The target was prefoldin subunit 6 from Babesia, possibly a single domain of the protein. Prefoldin is a chaperone that delivers unfolded proteins to a chaperonin.

Target sequence: MEALVVEVNALRQQYRDVAAAHSQLLTQQNECTTELEILEDDAKIYKSTGPILTTQSKSDAMMTITKRMEYIAAELEKKSDAMTSLQKSIEDKCRKLDASSAQQNIARSN

The site lay on helices, where acidic residues flanked a patch of leucine, methionine and threonine side chains. The binder was a 123-residue nanobody, numbered sequentially along its chain rather than by an antibody scheme.

Starting design: QVQLVESGGGLVQAGGSLRLSCAASGRTESINAMGWFRQAPGKERESVAAIRLQSGRTHYADSVKGRFTISRDNSKNTVYLQMNSLKPEDTAVYYCAASRTAIIRSAEYYRYWGQGTQVTVSS

Predicted structure:
Amino acid sequence: MEALVVEVNALRQQYRDVAAAHSQLLTQQNECTTELEILEDDAKIYKSTGPILTTQSKSDAMMTITKRMEYIAAELEKKSDAMTSLQKSIEDKCRKLDASSAQQNIARSN
Amino acid sequence: QVQLVESGGGLVQAGGSLRLSCAASGRTESINAMGWFRQAPGKERESVAAIRLQSGRTHYADSVKGRFTISRDNSKNTVYLQMNSLKPEDTAVYYCAASRTAIIRSAEYYRYWGQGTQVTVSS
């Protein structure tokens, strides 16, 4: 009974930790999106106005940020899978906890 | 994995309208852009319209500006292409595509592709 409660609470803490990491990845994704918007839109403006930044330098920057976004996307998928697995484990153990509680209450009533 | 399913294609007379839909399913949490491409017989696949799913920023090919509108639903899992004032030159297979990046103008960054839906515009 108490061992099962301790296990559930540990899983809930793990879920919260993974959810926090997932939220941080969403923030990083938004930052990368903003950077890419500036670079992709500014490519035309820089050519029109004669900026110092070269086309190759912008292409390198966009490729670097794109690789970072692919990494973030893969990490988001991993964290989502972990959250789903932890939620299932929590639900299964809570179901066992409820069943165990009901059995103990019935035995005491008798 | 992301699966993309297009719908709404068909036969329409010149000057008419069609609305294409693309529903994304599977691992959609990491998709940052969706777009429409088209390919006519004997031609290269070309970009038509695209949208960054979070910001709503759009891009249109010059040939469709003012006639086509890309939009997304609140879930960000479905995008639409409203095609107005259709011309015979718009006849093509239209493909939905999705990217894990926010790049919207270059096909090479689109990782996921639908099967395509035929749009035929008759005179």

All structures and effects on binding were computed, and none was measured. Each mutant was made from the running best and compared with it. At the start, the binder's CDR1 loop lay near target Gln29 and Glu77, CDR2 faced Glu37, Glu40 and Asp41, and CDR3 crossed Leu36, Thr66, Met69 and Glu70.

Arg105→Tyr, in CDR3, was predicted to boost binding. The arginine had formed a salt bridge with target Asp41 but also sat near the like charge of Lys44. Tyrosine hydrogen-bonded to target Glu40 and reached Met62, and the binder shifted on the site. Removing the repulsion and adding nonpolar contact probably outweighed the lost salt bridge. This mutant became the running best.

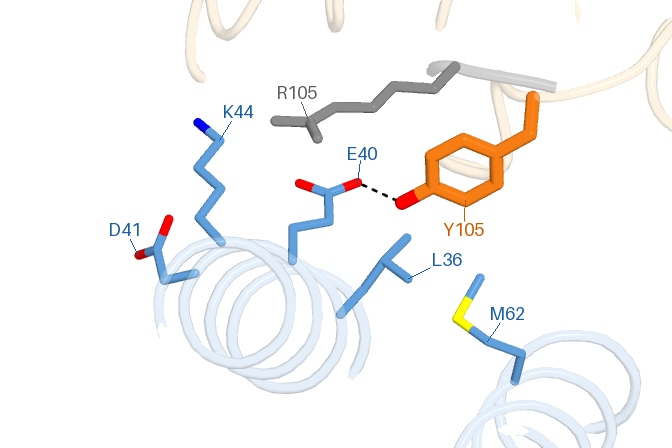
Arg105→Tyr near target Glu40, Asp41, Lys44 and Met62, with the old side chain gray, the new one orange and target residues blue. Each close-up shows one of several predicted models, with close polar atoms joined by dashes; the description keeps to bonds found in a majority of the models.

Asn32→Gly/Arg100→Lys/Tyr109→Trp ranked worse. In CDR1, glycine gave up a marginal contact with target Gln29. In CDR3, lysine kept the salt bridge to target Glu77 but no longer rested against Ala73, while tryptophan met Thr66 as tyrosine had. Neighboring CDR3 residues also lost contacts with target Thr33 and Met69, suggesting a looser fit that could not be traced to one substitution.

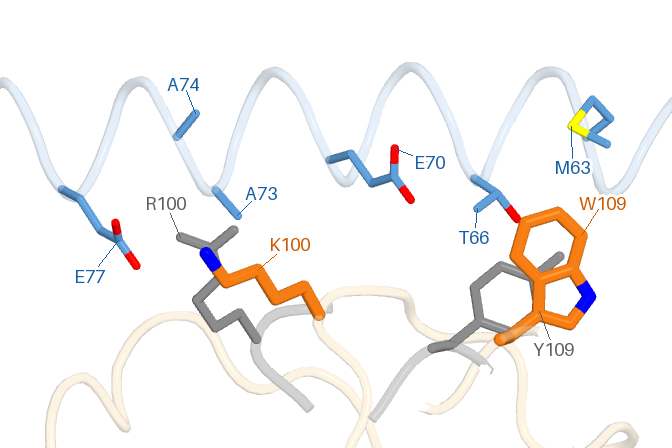
Arg100→Lys and Tyr109→Trp with target Thr66, Glu70, Ala73 and Glu77.

Ser55→Met/Arg57→Asp, both in CDR2, was predicted to diminish binding sharply, and no reliable complex emerged. The serine had hydrogen-bonded to target Glu37, and the arginine had paired with Glu40 and Asp41. Methionine lacks the hydroxyl, and aspartate would bring negative charge to an acidic cluster, so both could have contributed.

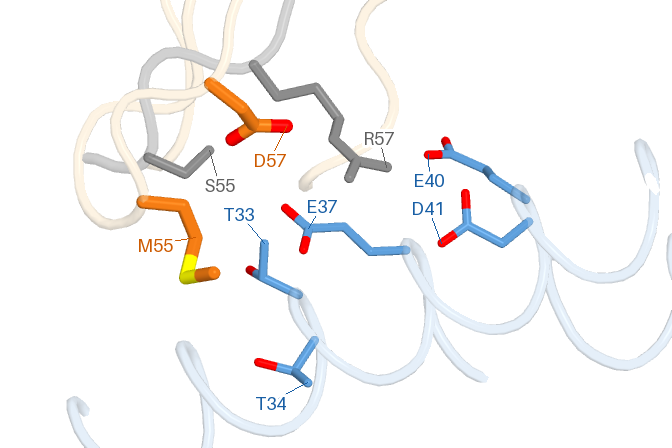
Ser55→Met and Arg57→Asp beside target Glu37, Glu40 and Asp41.

Ser30→Thr/Ile104→Thr came out ahead in the prediction and was carried forward. In CDR1, Ser30 had no stable contact in the running best, whereas threonine, with its extra methyl group, lay against target Ala73 and Glu77. Binder Arg27 also gained contact with target Ser80, and binder Gln1 with Glu77. CDR3 position 104 made no lasting contact in either form. Better seating of CDR1 was a plausible cause, although the substitutions were not separated.

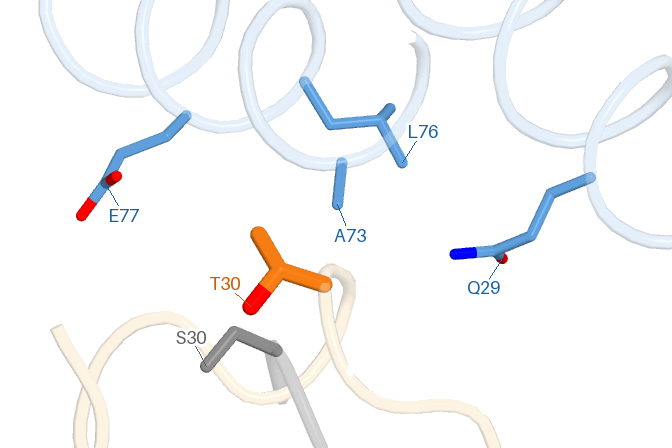
Ser30→Thr with target Gln29, Ala73, Leu76 and Glu77.

With Thr101→Arg, in CDR3, the nanobody was predicted to bind far worse and could not be placed with confidence. The threonine had nestled against target Thr66, Met69 and Glu70. Although arginine might have paired with Glu70, this close, partly nonpolar spot apparently could not accommodate a long, charged side chain.

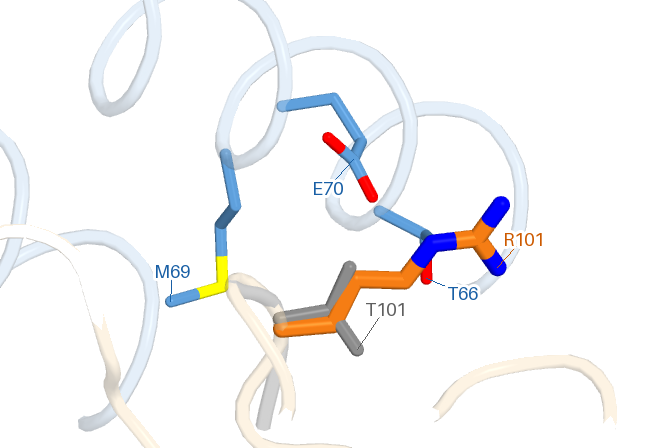
Thr101→Arg laid onto the earlier design's pose, with target Thr66, Met69 and Glu70.

Arg52→Thr/Thr101→Glu ranked far worse, leaving the binding mode uncertain. Arg52, in CDR2, had contacted target Leu36 and formed salt bridges with Glu37 and Glu40, which threonine cannot make. Glutamate at binder position 101 would sit beside target Glu70, adding likely repulsion to that loss.

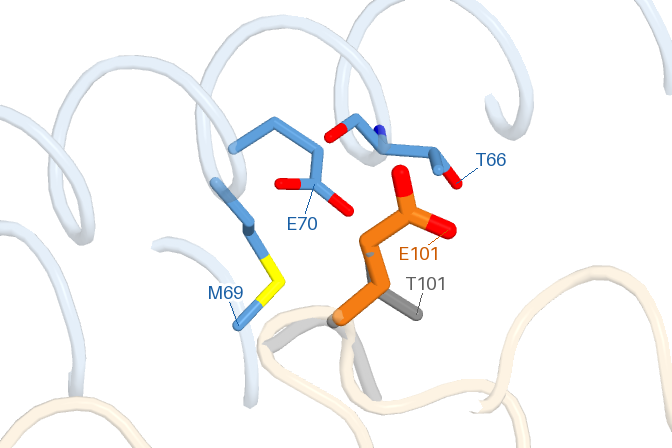
Thr101→Glu superimposed on the earlier design's pose, with target Thr66, Met69 and Glu70.

Arg27→Ala/Ser55→Gln came out behind in the prediction. In CDR1, the arginine had formed a salt bridge with target Asp81 and hydrogen bonds with Thr84 and the backbone of Ser80; alanine kept none of these. In CDR2, glutamine touched target Thr33 and Glu37 without the serine's hydrogen bond. The binder moved and lost further CDR1 contacts, consistent with Arg27 anchoring that end of the interface.

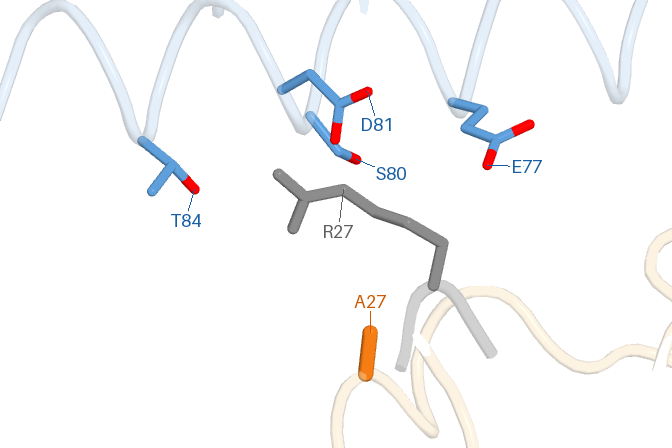
Arg27→Ala with target Glu77, Ser80, Asp81 and Thr84.

Arg52→Thr/Arg57→Lys was predicted to diminish binding. Threonine lost the arginine's contacts with target Leu36, Glu37 and Glu40, while lysine kept the salt bridge to Glu40 but not that to Asp41. Arginine's broad guanidinium group can engage several carboxylates at once, which may explain why a lone lysine served this cluster less well than the arginine pair.

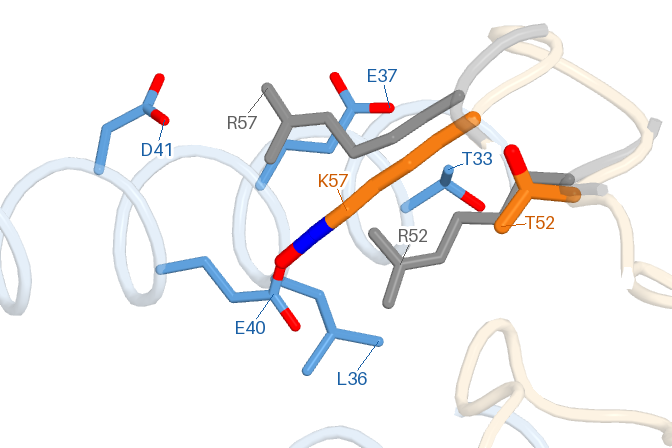
Arg52→Thr and Arg57→Lys facing target Leu36, Glu37, Glu40 and Asp41.

Arg27→Asn/Arg52→Tyr/Thr101→Tyr ranked worse. Asparagine touched target Glu77 but abandoned Ser80, Asp81 and Thr84. Tyrosine at binder position 52 offered a hydrogen bond to target Glu40 in place of the salt bridges. Binder Tyr101 kept the threonine's partners, reached target Leu36 and hydrogen-bonded to Glu70. A large neutral residue could therefore be modelled there, suggesting that charge, more than bulk alone, had been the difficulty at 101. The lost arginines may have accounted for the decline.

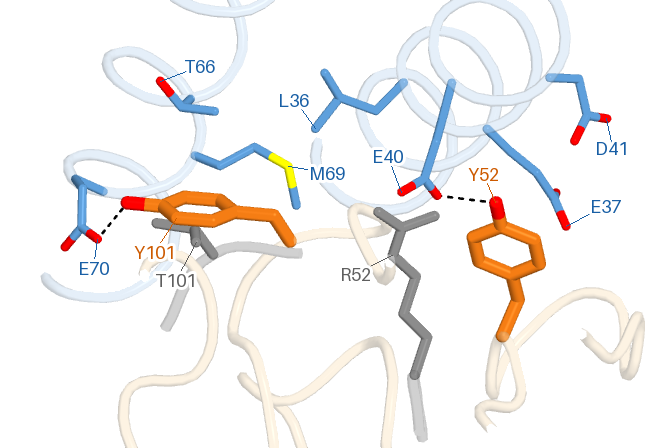
Arg52→Tyr and Thr101→Tyr with target Leu36, Glu37, Glu40, Met69 and Glu70.

Thr30→Val/Ile103→Ala/Ala107→Glu was predicted to bind worse. Valine, similar to threonine in shape but without its hydroxyl, kept target Glu77 and lost Ala73, and binder Arg27 disengaged from target Ser80. In CDR3, alanine only grazed target Leu36, against which isoleucine had rested, and position 107 had no stable partner before or after. Both the loosened CDR1 and the reduced nonpolar contact were possible causes.

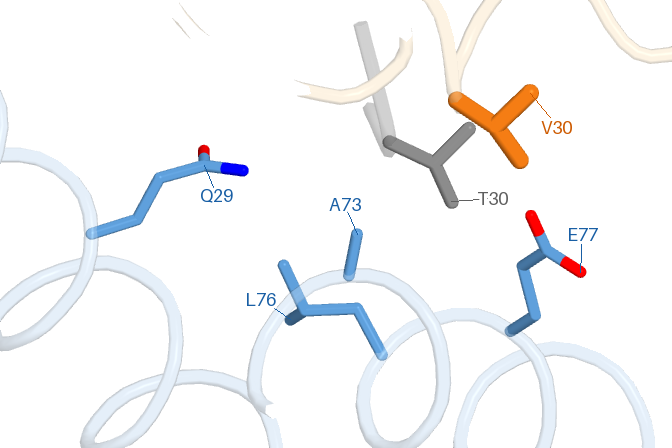
Thr30→Val with target Gln29, Ala73, Leu76 and Glu77.

Arg27→Ile/Thr30→Pro came out far behind in the prediction. Isoleucine retained nothing of the arginine's network around target Asp81, and proline left Ala73 and Glu77, merely brushing Leu26. Binder Glu29 and Asn32 also lost contacts with target Gln29. Proline restricts the backbone and may have reshaped CDR1 just as the loop lost its charged anchor.

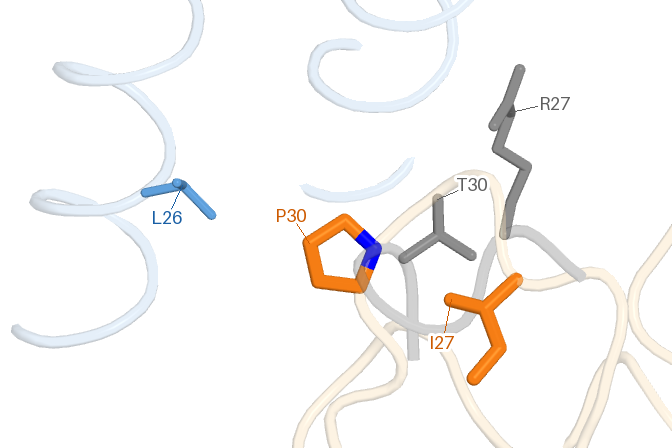
Arg27→Ile and Thr30→Pro near target Leu26, with the old binder laid onto the new pose.

Asn32→Ser/Ile103→Tyr/Ser106→Glu was predicted to boost binding and became the running best. In CDR1, serine preserved the hydrogen bond to target Gln29 while giving up contact with Met69. In CDR3, tyrosine exchanged the isoleucine's contact with target Leu36 for Met62, Met63 and Thr66, and position 106 remained without a stable partner. Flexible methionine side chains fit well around aromatic rings, making Tyr103 a likely contributor, though it was not tested alone.

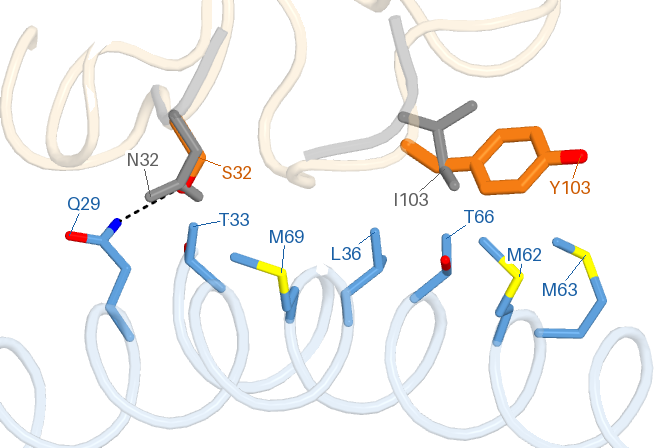
Asn32→Ser and Ile103→Tyr with target Gln29, Leu36, Met62, Met63 and Thr66.

Glu29→Lys/Ile31→Met/Arg111→Leu ranked far worse, with no dependable placement on the target. In CDR1, the glutamate had hydrogen-bonded to target Ser80 and, through its backbone, to Gln29, while Ile31 had scarcely met the target. In CDR3, Arg111 had paired with target Glu70. The charge reversal and the loss of this salt bridge were both plausible causes.

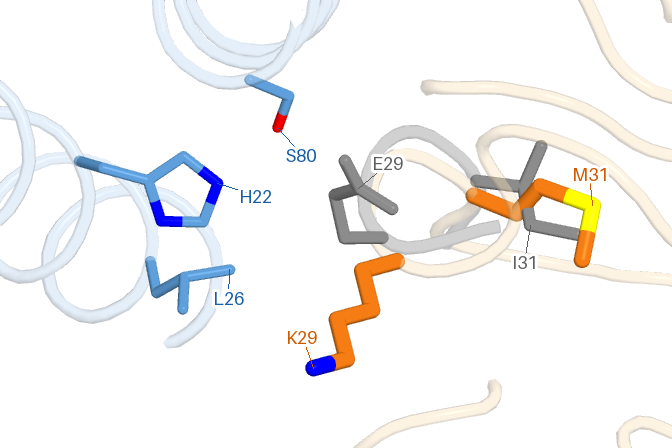
Glu29→Lys and Ile31→Met laid onto the earlier design's pose, with target His22, Leu26 and Ser80.

Glu29→Asp left predicted binding about the same, and the running best was retained. The shorter acid preserved the hydrogen bonds to target Ser80 and Gln29 and added one to His22. That extra bond brought no evident benefit, and either carboxylate appeared to suit this CDR1 position.

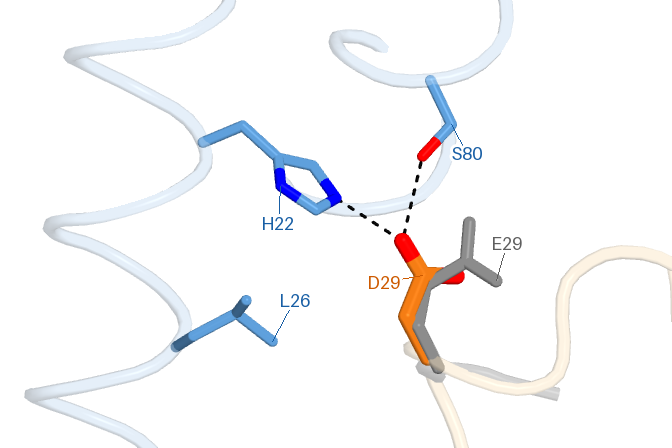
Glu29→Asp with target His22, Leu26 and Ser80.

Glu29→Asp/Tyr103→Val/Thr104→Ile was predicted to bind far worse. Valine kept target Thr66 but lost Met62 and Met63, and isoleucine at binder position 104, like threonine, had no lasting contact. The binder shifted, and its Arg27 and Asp29 largely withdrew from target Ser80. Because Glu29→Asp alone had been neutral, the CDR3 changes were implicated, most plausibly the removal of the aromatic ring.

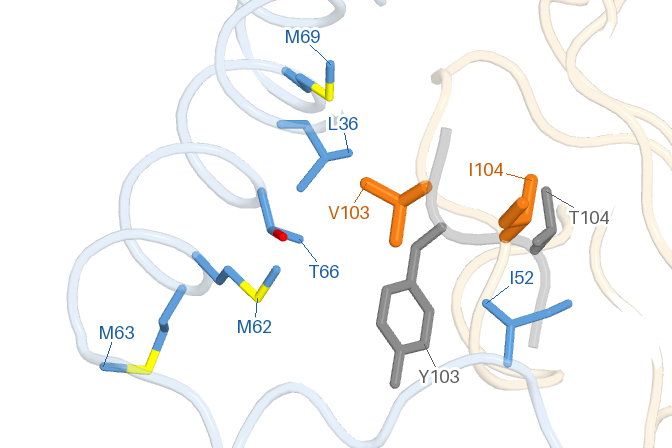
Tyr103→Val and Thr104→Ile with target Leu36, Met62, Met63, Thr66 and Met69.

Arg27→Leu/Ser55→His/Arg100→Lys came out far behind in the prediction and yielded no trustworthy complex. The substitutions altered a contact in each loop: binder Arg27 had paired with target Asp81, Ser55 had hydrogen-bonded to target Glu37, and Arg100 had bridged target Glu70 and Glu77 across Ala73 and Ala74. Lysine preserved the charge at position 100, but the combined disturbance was apparently too great.

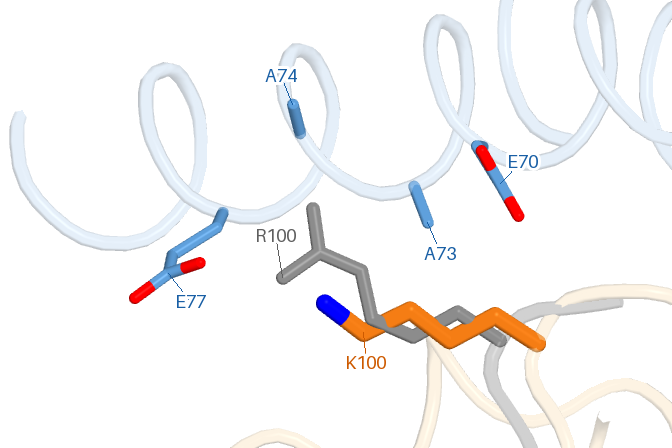
Arg100→Lys with target Glu70, Ala73, Ala74 and Glu77.

Arg52→His/Arg111→Glu was predicted to diminish binding greatly, and the nanobody's position could not be resolved reliably. Histidine, shorter and mostly uncharged, was unlikely to sustain the arginine's salt bridges with target Glu37 and Glu40. Glutamate at binder position 111 would turn an attraction to target Glu70 into a repulsion.

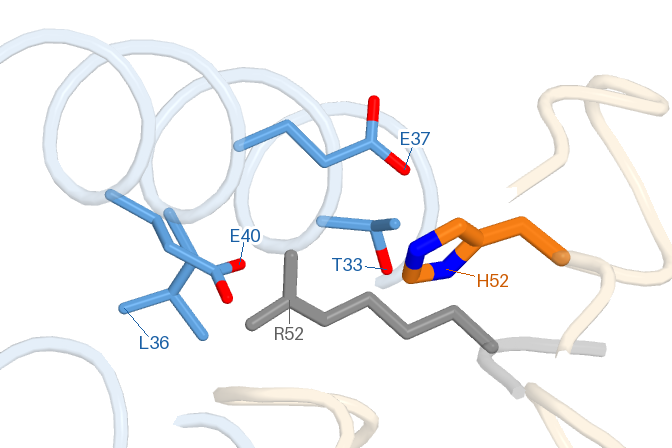
Arg52→His with target Thr33, Leu36, Glu37 and Glu40.

The best design overall carried Ser30→Thr/Asn32→Ser/Ile103→Tyr/Ile104→Thr/Arg105→Tyr/Ser106→Glu. It ranked far better than the starting design, and its interface was predicted with confidence.

Final design: QVQLVESGGGLVQAGGSLRLSCAASGRTETISAMGWFRQAPGKERESVAAIRLQSGRTHYADSVKGRFTISRDNSKNTVYLQMNSLKPEDTAVYYCAASRTAYTYEAEYYRYWGQGTQVTVSS

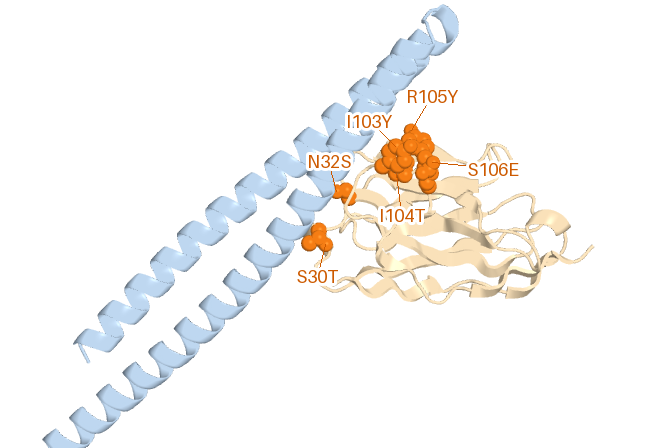
The whole final complex, with the target pale blue, the binder pale orange and side chains that differ from the start as orange spheres.

Taken together, the predictions favored arginines facing the target's acidic residues: binder Arg27 at Asp81, Arg52 and Arg57 at the cluster of Glu37, Glu40 and Asp41, Arg100 between Glu70 and Glu77, and Arg111 at Glu70. Every mutant that replaced one of these fell behind, even with lysine, although each also carried other substitutions. Positive charge was not favored everywhere, since tyrosine did better at binder position 105, near target Lys44.

On the nonpolar patch, the predictions favored a tyrosine at binder position 103 against target Met62 and Met63, and a neutral residue such as threonine at 101 against Thr66 and Met69. Small hydroxyl side chains at binder positions 30, 32 and 55 fitted beside target Glu77, Gln29 and Glu37, respectively, and either acid served at binder position 29. The changes to avoid, by these predictions, were a charge at 101, a small side chain at 103, proline at 30, and acidic residues facing the target's carboxylates.